# Substitutions in a minibinder against a Bacillus WXG100 protein

The target was a WXG100 family type VII secretion target from Bacillus.

Target sequence: MVKIIFHTRRLTILNIIVTPELLEASANKFKSAQEQAQVQFTNLRQDISYLESIWYGSTKEKFYYDFQQSSQVMNKYIHCLQQIEIQLKRAAEKFRKVDSETGAELSTNEVINLSKRD

Starting binder sequence: NKKEEESEKTFVKFLALLAELEELAEEAKKDPSEYDKYMKTDEGKKFKKQFKKTLKLFLKFNGDDDFDDDDDDDDDDDIYDFFFDQNLKILRQ

Modelled complex:
């Protein structure tokens, strides 16, 4: 029963109505996540910088190499969140233009069709 | 311009996949064990694969030089697995 309900909801998702407000709400979630990740990463860098000033020994070099590799992955993740936020807000702007001209909410299928028009 | 057409197709597909991920995240919040079962099915694996592939293209077309795809092998799936899980977590908030 739970499996059937889950599949039914997924089929309904294929025809959900996408609104500018929904797109902006999702974009704001990604913006908040990006800001939180940036703050946490900045704080971590400050802590690591302090450890560099008081740490000595051969394990220091290995630790900072591993941290630098992890920093590159985290920077890619922060950038990914930023791009998702930007493009969702751009889509919301497009939907507002179409909505003001038609006065109707758009489904996912209608978004795909409008994006195919040049 | 064929490049602009591919970029717009990727963007629209990514929006559709993100909308599906948002609904999946709400279902996972209500029933985590059924979410885990779904993600082990062929349908769940196909969705995750489509999401990762489309996200990768989406980031490429938005001019990000930091996303070098010279290492587009099976090992790259780990970083995009992380992105998938984090995007789901963000939408579950």
């Amino acid at each position: 029963m739970v499996k059937i309900i889950f599949h039914t909801r997924r089929l309904t998702i294929l025809n959900i109505i996408v609104t500018p407000e929904l797109l902006e709400a999702s974009a704001n979630k990604f913006k908040s996540a990006q800001e939180q990740a940036q703050v946490q990463f900045t704080n971590l860098r400050q802590d690591i910088s302090y450890l560099e000033s008081i740490w000595y020994g051969s394990t220091k070099e290995k630790f900072y190499y591993d941290f630098q590799q992890s920093s590159q992955v985290m920077n890619k993740y922060i950038h990914c969140l930023q791009q998702i936020e930007i493009q969702l807000k751009r889509a919301a702007e497009k939907f507002r233009k179409v909505d003001s001209e038609t006065g109707a909410e758009l489904s996912t299928n209608e978004v795909i069709n409008l994006s195919k028009r040049d | 311009n064929k490049k602009e057409e591919e970029s717009e197709k990727t963007f629209v597909k990514f929006l559709a996949l993100l909308a599906e991920l948002e609904e999946l995240a709400e279902e996972a919040k209500k029933d985590p064990s059924e979410y885990d079962k779904y993600m082990k099915t062929d349908e769940g694996k196909k969705f995750k694969k489509q999401f990762k592939k489309t996200l990768k293209l989406f980031l490429k077309f938005n001019g990000d030089d930091d996303f070098d795809d010279d290492d587009d092998d099976d090992d790259d799936d780990d970083i995009y697995d992380f992105f998938f899980d984090q995007n789901l977590k963000i939408l579950r908030q």

All structures and effects on binding described here were computed, and none was measured.

## Leucine at position 19

With leucine in place of Ala19 in the binder's first helix, predicted affinity rose sharply. The starting design could not be placed reliably on the target. Leu19 formed no persistent contact itself, so direct interactions did not explain the gain. This variant became the template, the design on which further substitutions were made.

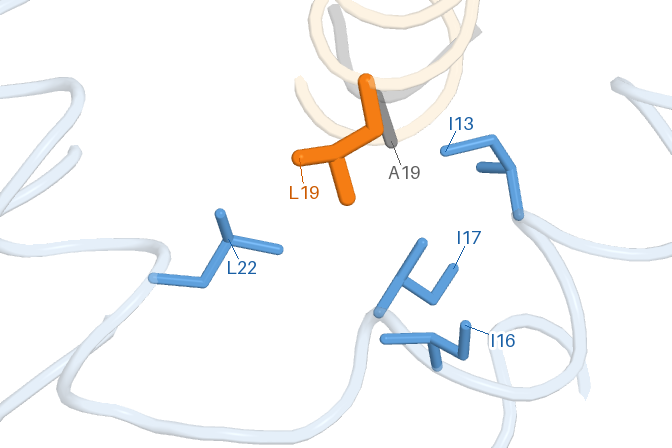
Leucine (orange) in place of Ala19 (gray), near target Ile13, Ile16, Ile17 and Leu22 (blue). Each close-up shows one of several predicted models, with close polar atoms joined by dashes; the description keeps to bonds found in a majority of the models.

## Glutamine at 23 and methionine at 71

The variant with glutamine in place of Glu23 (first helix) and methionine in place of Asp71 (a loop) was predicted to bind more tightly. Glu23 had rested against target Ile13, whereas Gln23 only grazed Ile13 and Ile16. Position 71 had no lasting contact in either form. Shedding negative charge, particularly beside nonpolar target residues, may have helped, though neither substitution was tested alone. Both were kept.

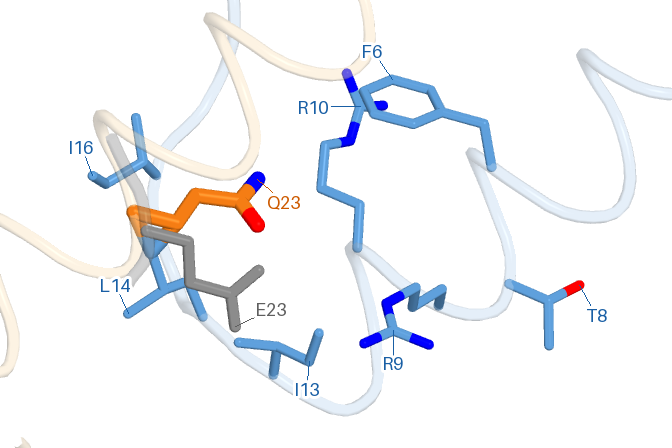
Glutamine in place of Glu23, near target Ile13, Leu14 and Ile16.

## Phenylalanine at 16 and alanine at 82

Phenylalanine in place of Ala16 (first helix) and alanine in place of Phe82 (fourth helix) were together predicted to be severely damaging. The model no longer settled on a binding mode. Ala16 had made no stable contact, but Phe82 had lain against target Tyr77. Either losing that aromatic pairing or adding bulk at 16 could have been responsible. The template was unchanged.

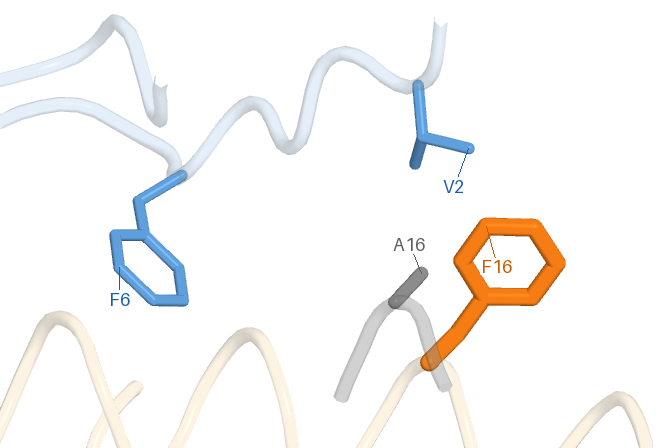
Phenylalanine in place of Ala16, with target Val2 and Phe6.

## Alanine at 19 and leucine at 83

Predicted affinity held about level with alanine in place of Leu19 and leucine in place of Phe83 (fourth helix). Position 19 traded faint contacts with target Val18 and Leu23 for equally faint ones with Ile13, Ile16 and Thr108. Leu83 kept the phenylalanine's contacts with target Tyr77 and Cys80 but lost Lys76, while binder Leu24, Glu34 and Tyr38 gained contact with target Phe6. Leu19 thus appeared dispensable in this setting. Neither substitution was adopted.

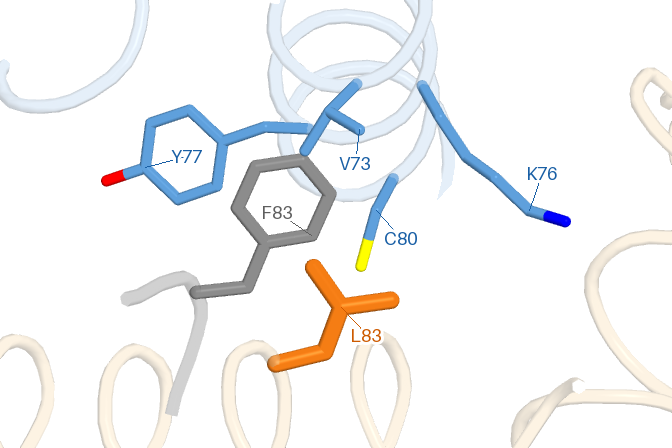
Leucine in place of Phe83, beside target Val73, Lys76, Tyr77 and Cys80.

## Proline at 43 and leucine at 83

Combining proline in place of Glu43 (third helix) with leucine in place of Phe83 caused a large fall in predicted affinity. Position 43 had no lasting contact before or after. The binder moved, leaving Leu83 against target Tyr77 alone; binder Leu55 lost target Cys80, although binder Leu15 gained Leu88. Because Leu83 had just been tolerated, helix distortion by proline was the likelier cause. The variant was discarded.

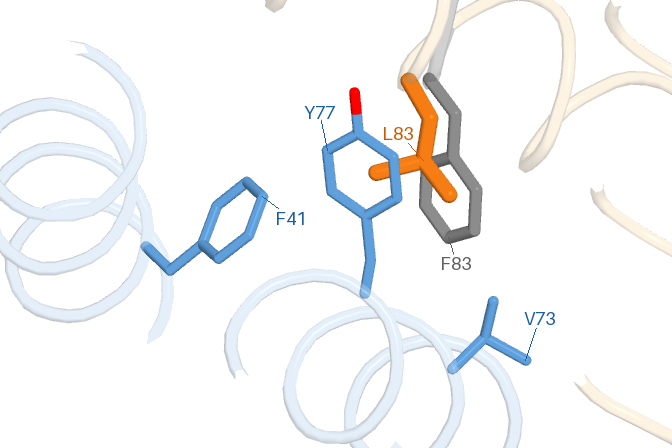
Leucine in place of Phe83 near target Phe41, Val73 and Tyr77, with the old binder overlaid on the new pose.

## Isoleucine at 15 and leucine at 83

Isoleucine in place of Leu15 (first helix), together with leucine in place of Phe83, was predicted to be advantageous. Leu15 had only brushed target Leu23, Leu88 and Ala91, whereas Ile15 sat firmly against Leu88. Leu83 again touched target Tyr77 and Cys80. Isoleucine's branched shape may have fitted the nonpolar surface better, but its contribution was not isolated. Both substitutions entered the template.

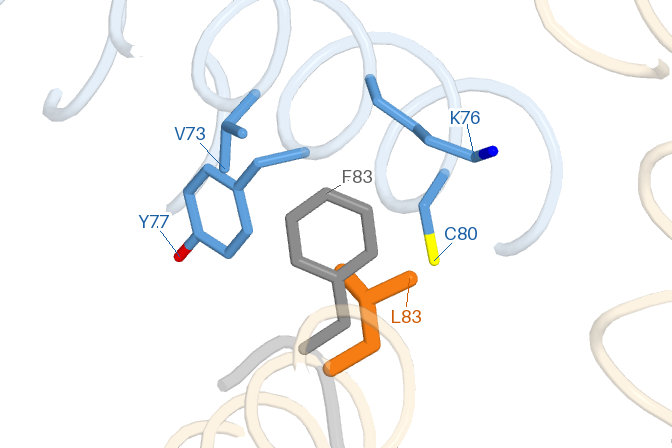
Leucine in place of Phe83, with target Val73, Lys76, Tyr77 and Cys80.

## Tyrosine at 8 and phenylalanine at 23

With tyrosine in place of Glu8 and phenylalanine in place of Gln23, both in the first helix, the binder was predicted to bind more weakly. The uncharged Tyr8 lost the salt bridge to target Lys94 and formed nothing lasting instead. Phe23 lay against target Arg9 and Ile13 rather than Leu14 and Ile16. Binder Glu20 gained target Ile13, and binder Ile79 lost Val73. The missing charge pair plausibly contributed, and the template was retained.

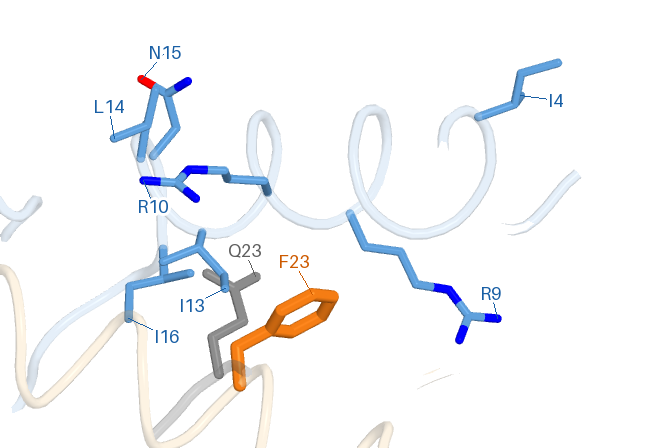
Phenylalanine in place of Gln23, near target Arg9, Ile13, Leu14 and Ile16.

## Leucine at 12 and tyrosine at 19

Predicted affinity fell steeply with leucine in place of Val12 and tyrosine in place of Leu19, both in the first helix. Val12 had contacted target Ile112 and Lys116, and Leu19 had by then settled against target Leu23. Neither larger replacement held a contact, suggesting a poorer fit, and binder Ile79 lost target Val73. Neither was kept.

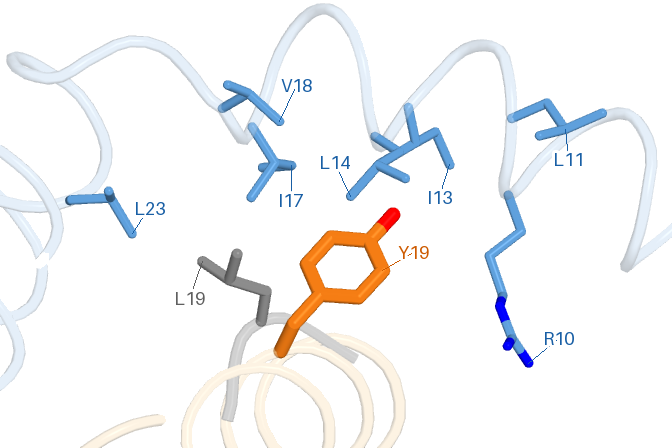
Tyrosine in place of Leu19, near target Leu14, Val18 and Leu23.

## Arginine at 20 and leucine at 58

Arginine in place of Glu20 (first helix) and leucine in place of Phe58 (third helix) lowered predicted affinity. The binder adopted another binding mode, in which position 20 left target Leu14 and only skimmed Ile16. Phe58 had spanned target Gln83, Ile84 and Gln87, whereas Leu58 touched Cys80. The broad ring may have helped to fix the binder's orientation. The template stood.

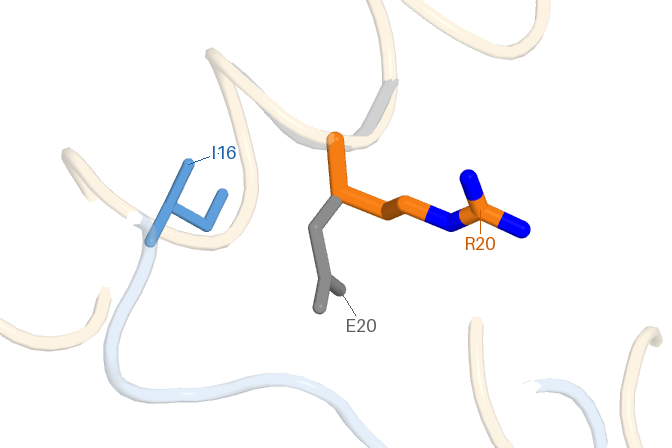
Arginine in place of Glu20 near target Ile16, with the old binder overlaid on the new pose.

## Tyrosine at 12 and glycine at 91

The variant carrying tyrosine in place of Val12 and glycine in place of Leu91 (fourth helix) was predicted to bind far more weakly. Position 12 moved from target Ile112 and Lys116 to Val111 and Ser115. Leu91 had covered target Phe30 and hydrogen-bonded to Lys29 through its backbone; glycine, flexible and without a side chain, scarcely reached Lys29. The binder slid, and its Glu22 lost a salt bridge to Lys29. New contacts from binder Ala16, Leu19 and Glu20 apparently did not compensate, and the variant was dropped.

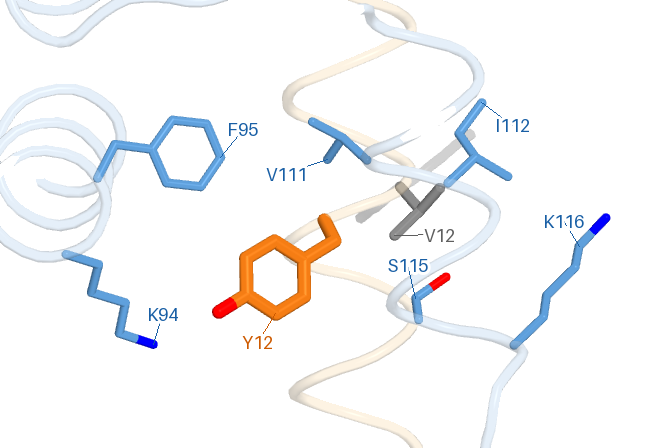
Tyrosine in place of Val12, near target Val111, Ile112, Ser115 and Lys116.

## Methionine at 8 and valine at 19

Methionine in place of Glu8 and valine in place of Leu19 produced a large fall in predicted affinity. No reliable binding mode remained. Methionine could not reproduce the salt bridge to target Lys94, and the shorter valine may not have reached target Leu23. Since alanine had once been tolerated at 19, the lost charge was a reasonable suspect. The template was kept.

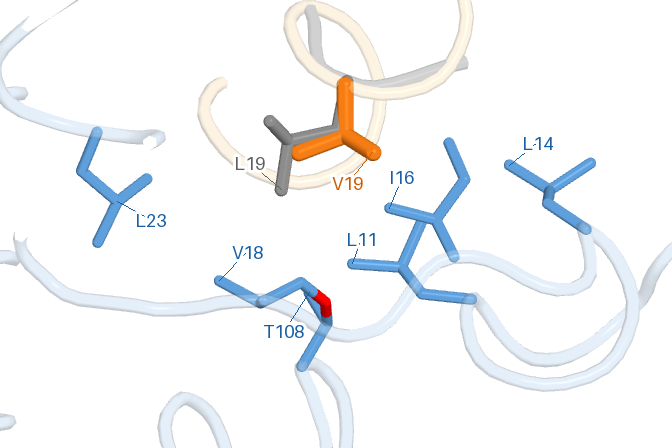
Valine in place of Leu19 near target Val18 and Leu23, with the variant overlaid on the earlier pose.

## Tyrosine at 22 and asparagine at 23

With tyrosine in place of Glu22 and asparagine in place of Gln23, both in the first helix, predicted affinity fell. Glu22 had hydrogen-bonded to target Ser26 and paired with Lys29; Tyr22 instead leaned on Ile16 and Leu22 as the binder moved. The shorter Asn23 kept target Leu14 but lost Ile16. Nonpolar contact seemed a poor exchange for the polar anchor, and neither substitution was carried forward.

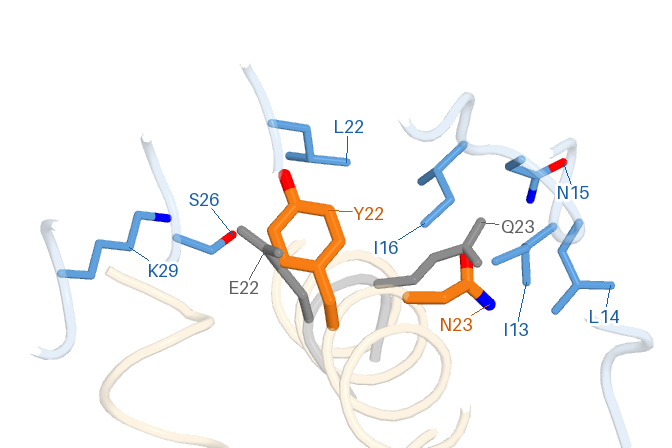
Tyrosine in place of Glu22 and asparagine in place of Gln23, near target Leu14, Ile16, Leu22, Ser26 and Lys29.

## Arginine at 30 and isoleucine at 83

Arginine in place of Lys30 (first helix) and isoleucine in place of Leu83 were predicted to be highly damaging. Position 30 had no persistent contact either way. Ile83 kept target Cys80 but lost Tyr77. The displaced binder gained contacts through Val12, Leu19 and Glu34, yet lost the Glu8 and Glu22 salt bridges and the hydrogen bond from its Gln86 to target Tyr77. Branching close to the backbone at 83 may have disturbed the fit. The variant was set aside.

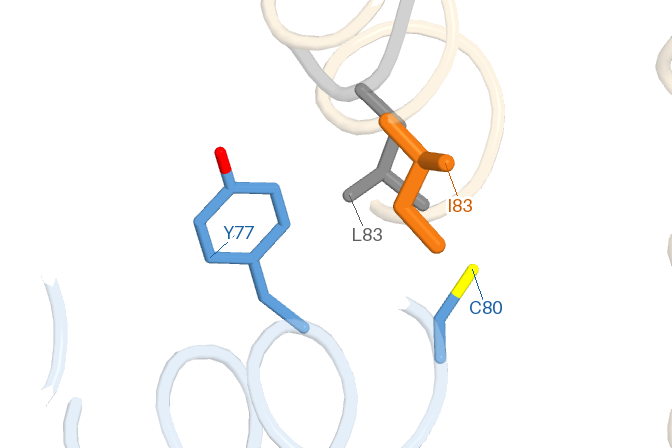
Isoleucine in place of Leu83, beside target Tyr77 and Cys80.

## Glutamate at 38 and methionine at 59

Glutamate in place of Tyr38 (second helix) and methionine in place of Leu59 (third helix) were predicted to be tolerated, with little net change. Position 38 gave up its contact with target Phe6, while the longer Met59 kept target Cys80 and added His79. The effects may have been small or may have cancelled. The template remained as it was.

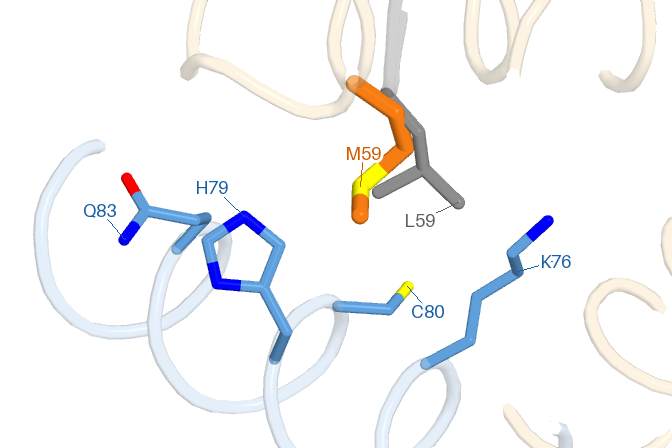
Methionine in place of Leu59, near target Lys76, His79, Cys80 and Gln83.

## Tyrosine at 19 and 83

Predicted affinity dropped sharply with tyrosine in place of both Leu19 and Leu83. The model found no dependable placement for the binder. The leucines had met target Leu23 and target Tyr77 and Cys80, respectively. Phenylalanine had fitted at 83, so any penalty there probably involved the hydroxyl rather than the ring; Tyr19 had also accompanied an earlier large fall. Neither was retained.

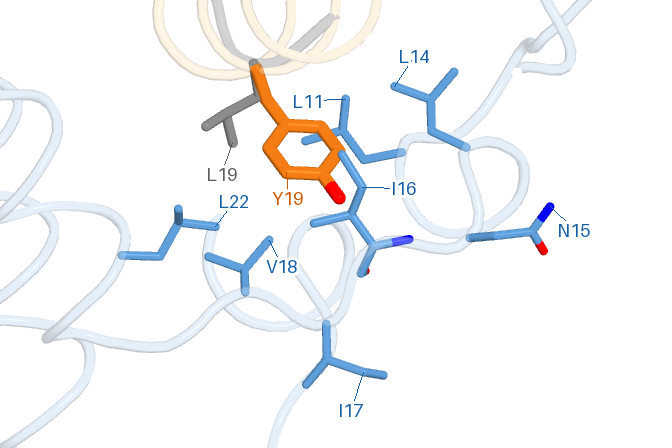
Tyrosine in place of Leu19 near target Leu14, Ile16, Val18 and Leu22, with the variant overlaid on the earlier pose.

## Leucine at 22 and valine at 83

With leucine in place of Glu22 and valine in place of Leu83, the binder was predicted to bind much more weakly. Binder Leu22 met the target's own Leu22, forfeiting the polar bonds to Ser26 and Lys29. Val83 still touched target Tyr77 and Cys80, but the binder moved: its Phe58 lost target Gln83 and Ile84, its Leu59 lost Cys80, and its Leu18 gained Ile84. This again suggested that Glu22 helped to position the binder. The template was unchanged.

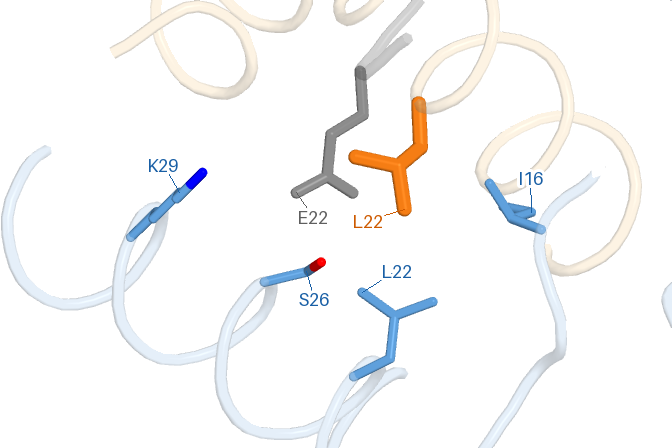
Leucine in place of Glu22, near target Ile16, Leu22, Ser26 and Lys29.

## Asparagine at 11 and arginine at 20

Asparagine in place of Phe11 (first helix) and arginine in place of Glu20 raised predicted affinity. Asn11 preserved contact with target Gln87 and added a hydrogen bond, as one amide can with another. Arg20 lay against target Leu14, as glutamate had, and binder Glu8 gained a salt bridge to target Arg90. The individual contributions were unresolved, but the result pointed to Leu58 as the likelier liability in the earlier Arg20 variant. Both substitutions joined the template.

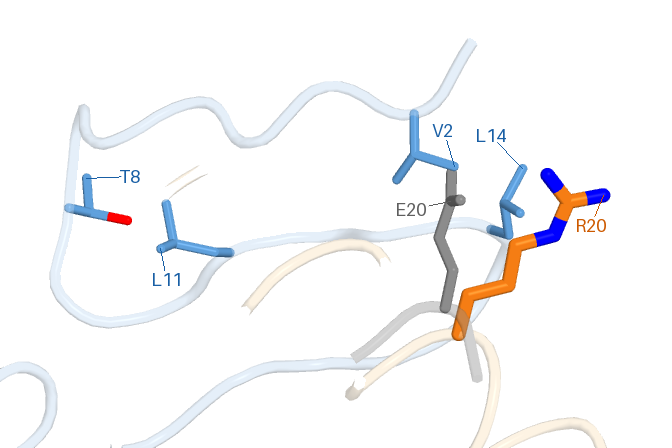
Arginine in place of Glu20, near target Val2, Thr8, Leu11 and Leu14.

## Glutamate at 64 and threonine at 83

Glutamate in place of Asp64 (a loop) and threonine in place of Leu83 brought a steep fall in predicted affinity. Contact between position 64 and target His79 became marginal, as did that of the smaller, polar Thr83 with target Tyr77 and Cys80. Binder Gln86 also lost its hydrogen bond to Tyr77. Threonine probably filled this site too poorly, although Glu64 may have contributed. The variant was not adopted.

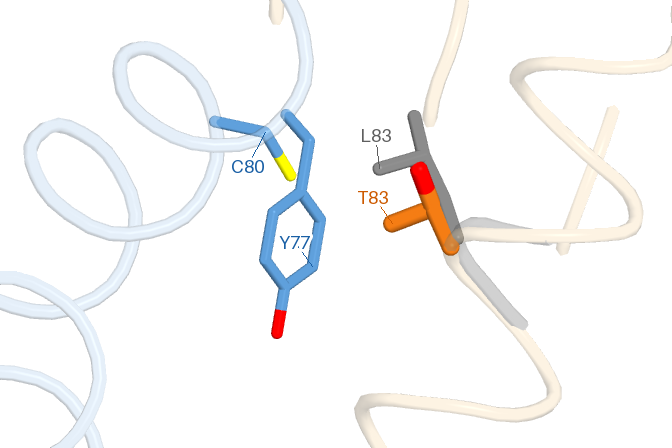
Threonine in place of Leu83 beside target Tyr77 and Cys80, with the old binder overlaid on the new pose.

## The resulting design and the target's preferences

The best design carried Asn11, Ile15, Leu19, Arg20, Gln23, Met71 and Leu83. It was predicted to bind far more tightly than the starting design, through a confidently modelled interface.

Final binder sequence: NKKEEESEKTNVKFIALLLRLEQLAEEAKKDPSEYDKYMKTDEGKKFKKQFKKTLKLFLKFNGDDDFDDDMDDDDDDDIYDFLFDQNLKILRQ

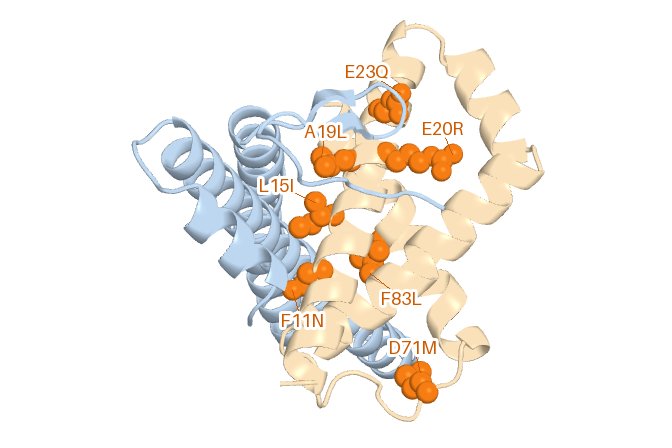
The final complex, with the target pale blue, the binder pale orange and side chains that differ from the start as orange spheres.

The predictions favored a nonpolar core contributed by three binder helices. In the first, Phe14, Ile15, Leu18 and Leu19 covered target Val18, Leu23, Phe30, Ile84 and Leu88. In the third, Leu55, Phe58 and Leu59 met target Cys80, Gln83, Ile84 and Gln87. In the fourth, Phe82 and Leu83 engaged target Tyr77, while Ile90 and Leu91 engaged Phe30.

Around this core, the predictions favored matched polar partners: glutamate at binder position 8 for target Arg90 and Lys94, and at 22 for Ser26 and Lys29. Binder amides supplied hydrogen bonds, from Asn11 and Asn62 to target Gln87, from Gln23 to the backbone of target Leu14, and from Gln86 to target Tyr77.

Because substitutions were mostly paired, the features to avoid remained inferences. The predictions disfavored variants that removed the charge at binder positions 8 or 22, shrank Phe58, Phe82 or Leu91, enlarged Val12, or placed tyrosine at 19 or proline at 43. At binder position 83 they favored leucine or phenylalanine over isoleucine, valine, threonine or tyrosine.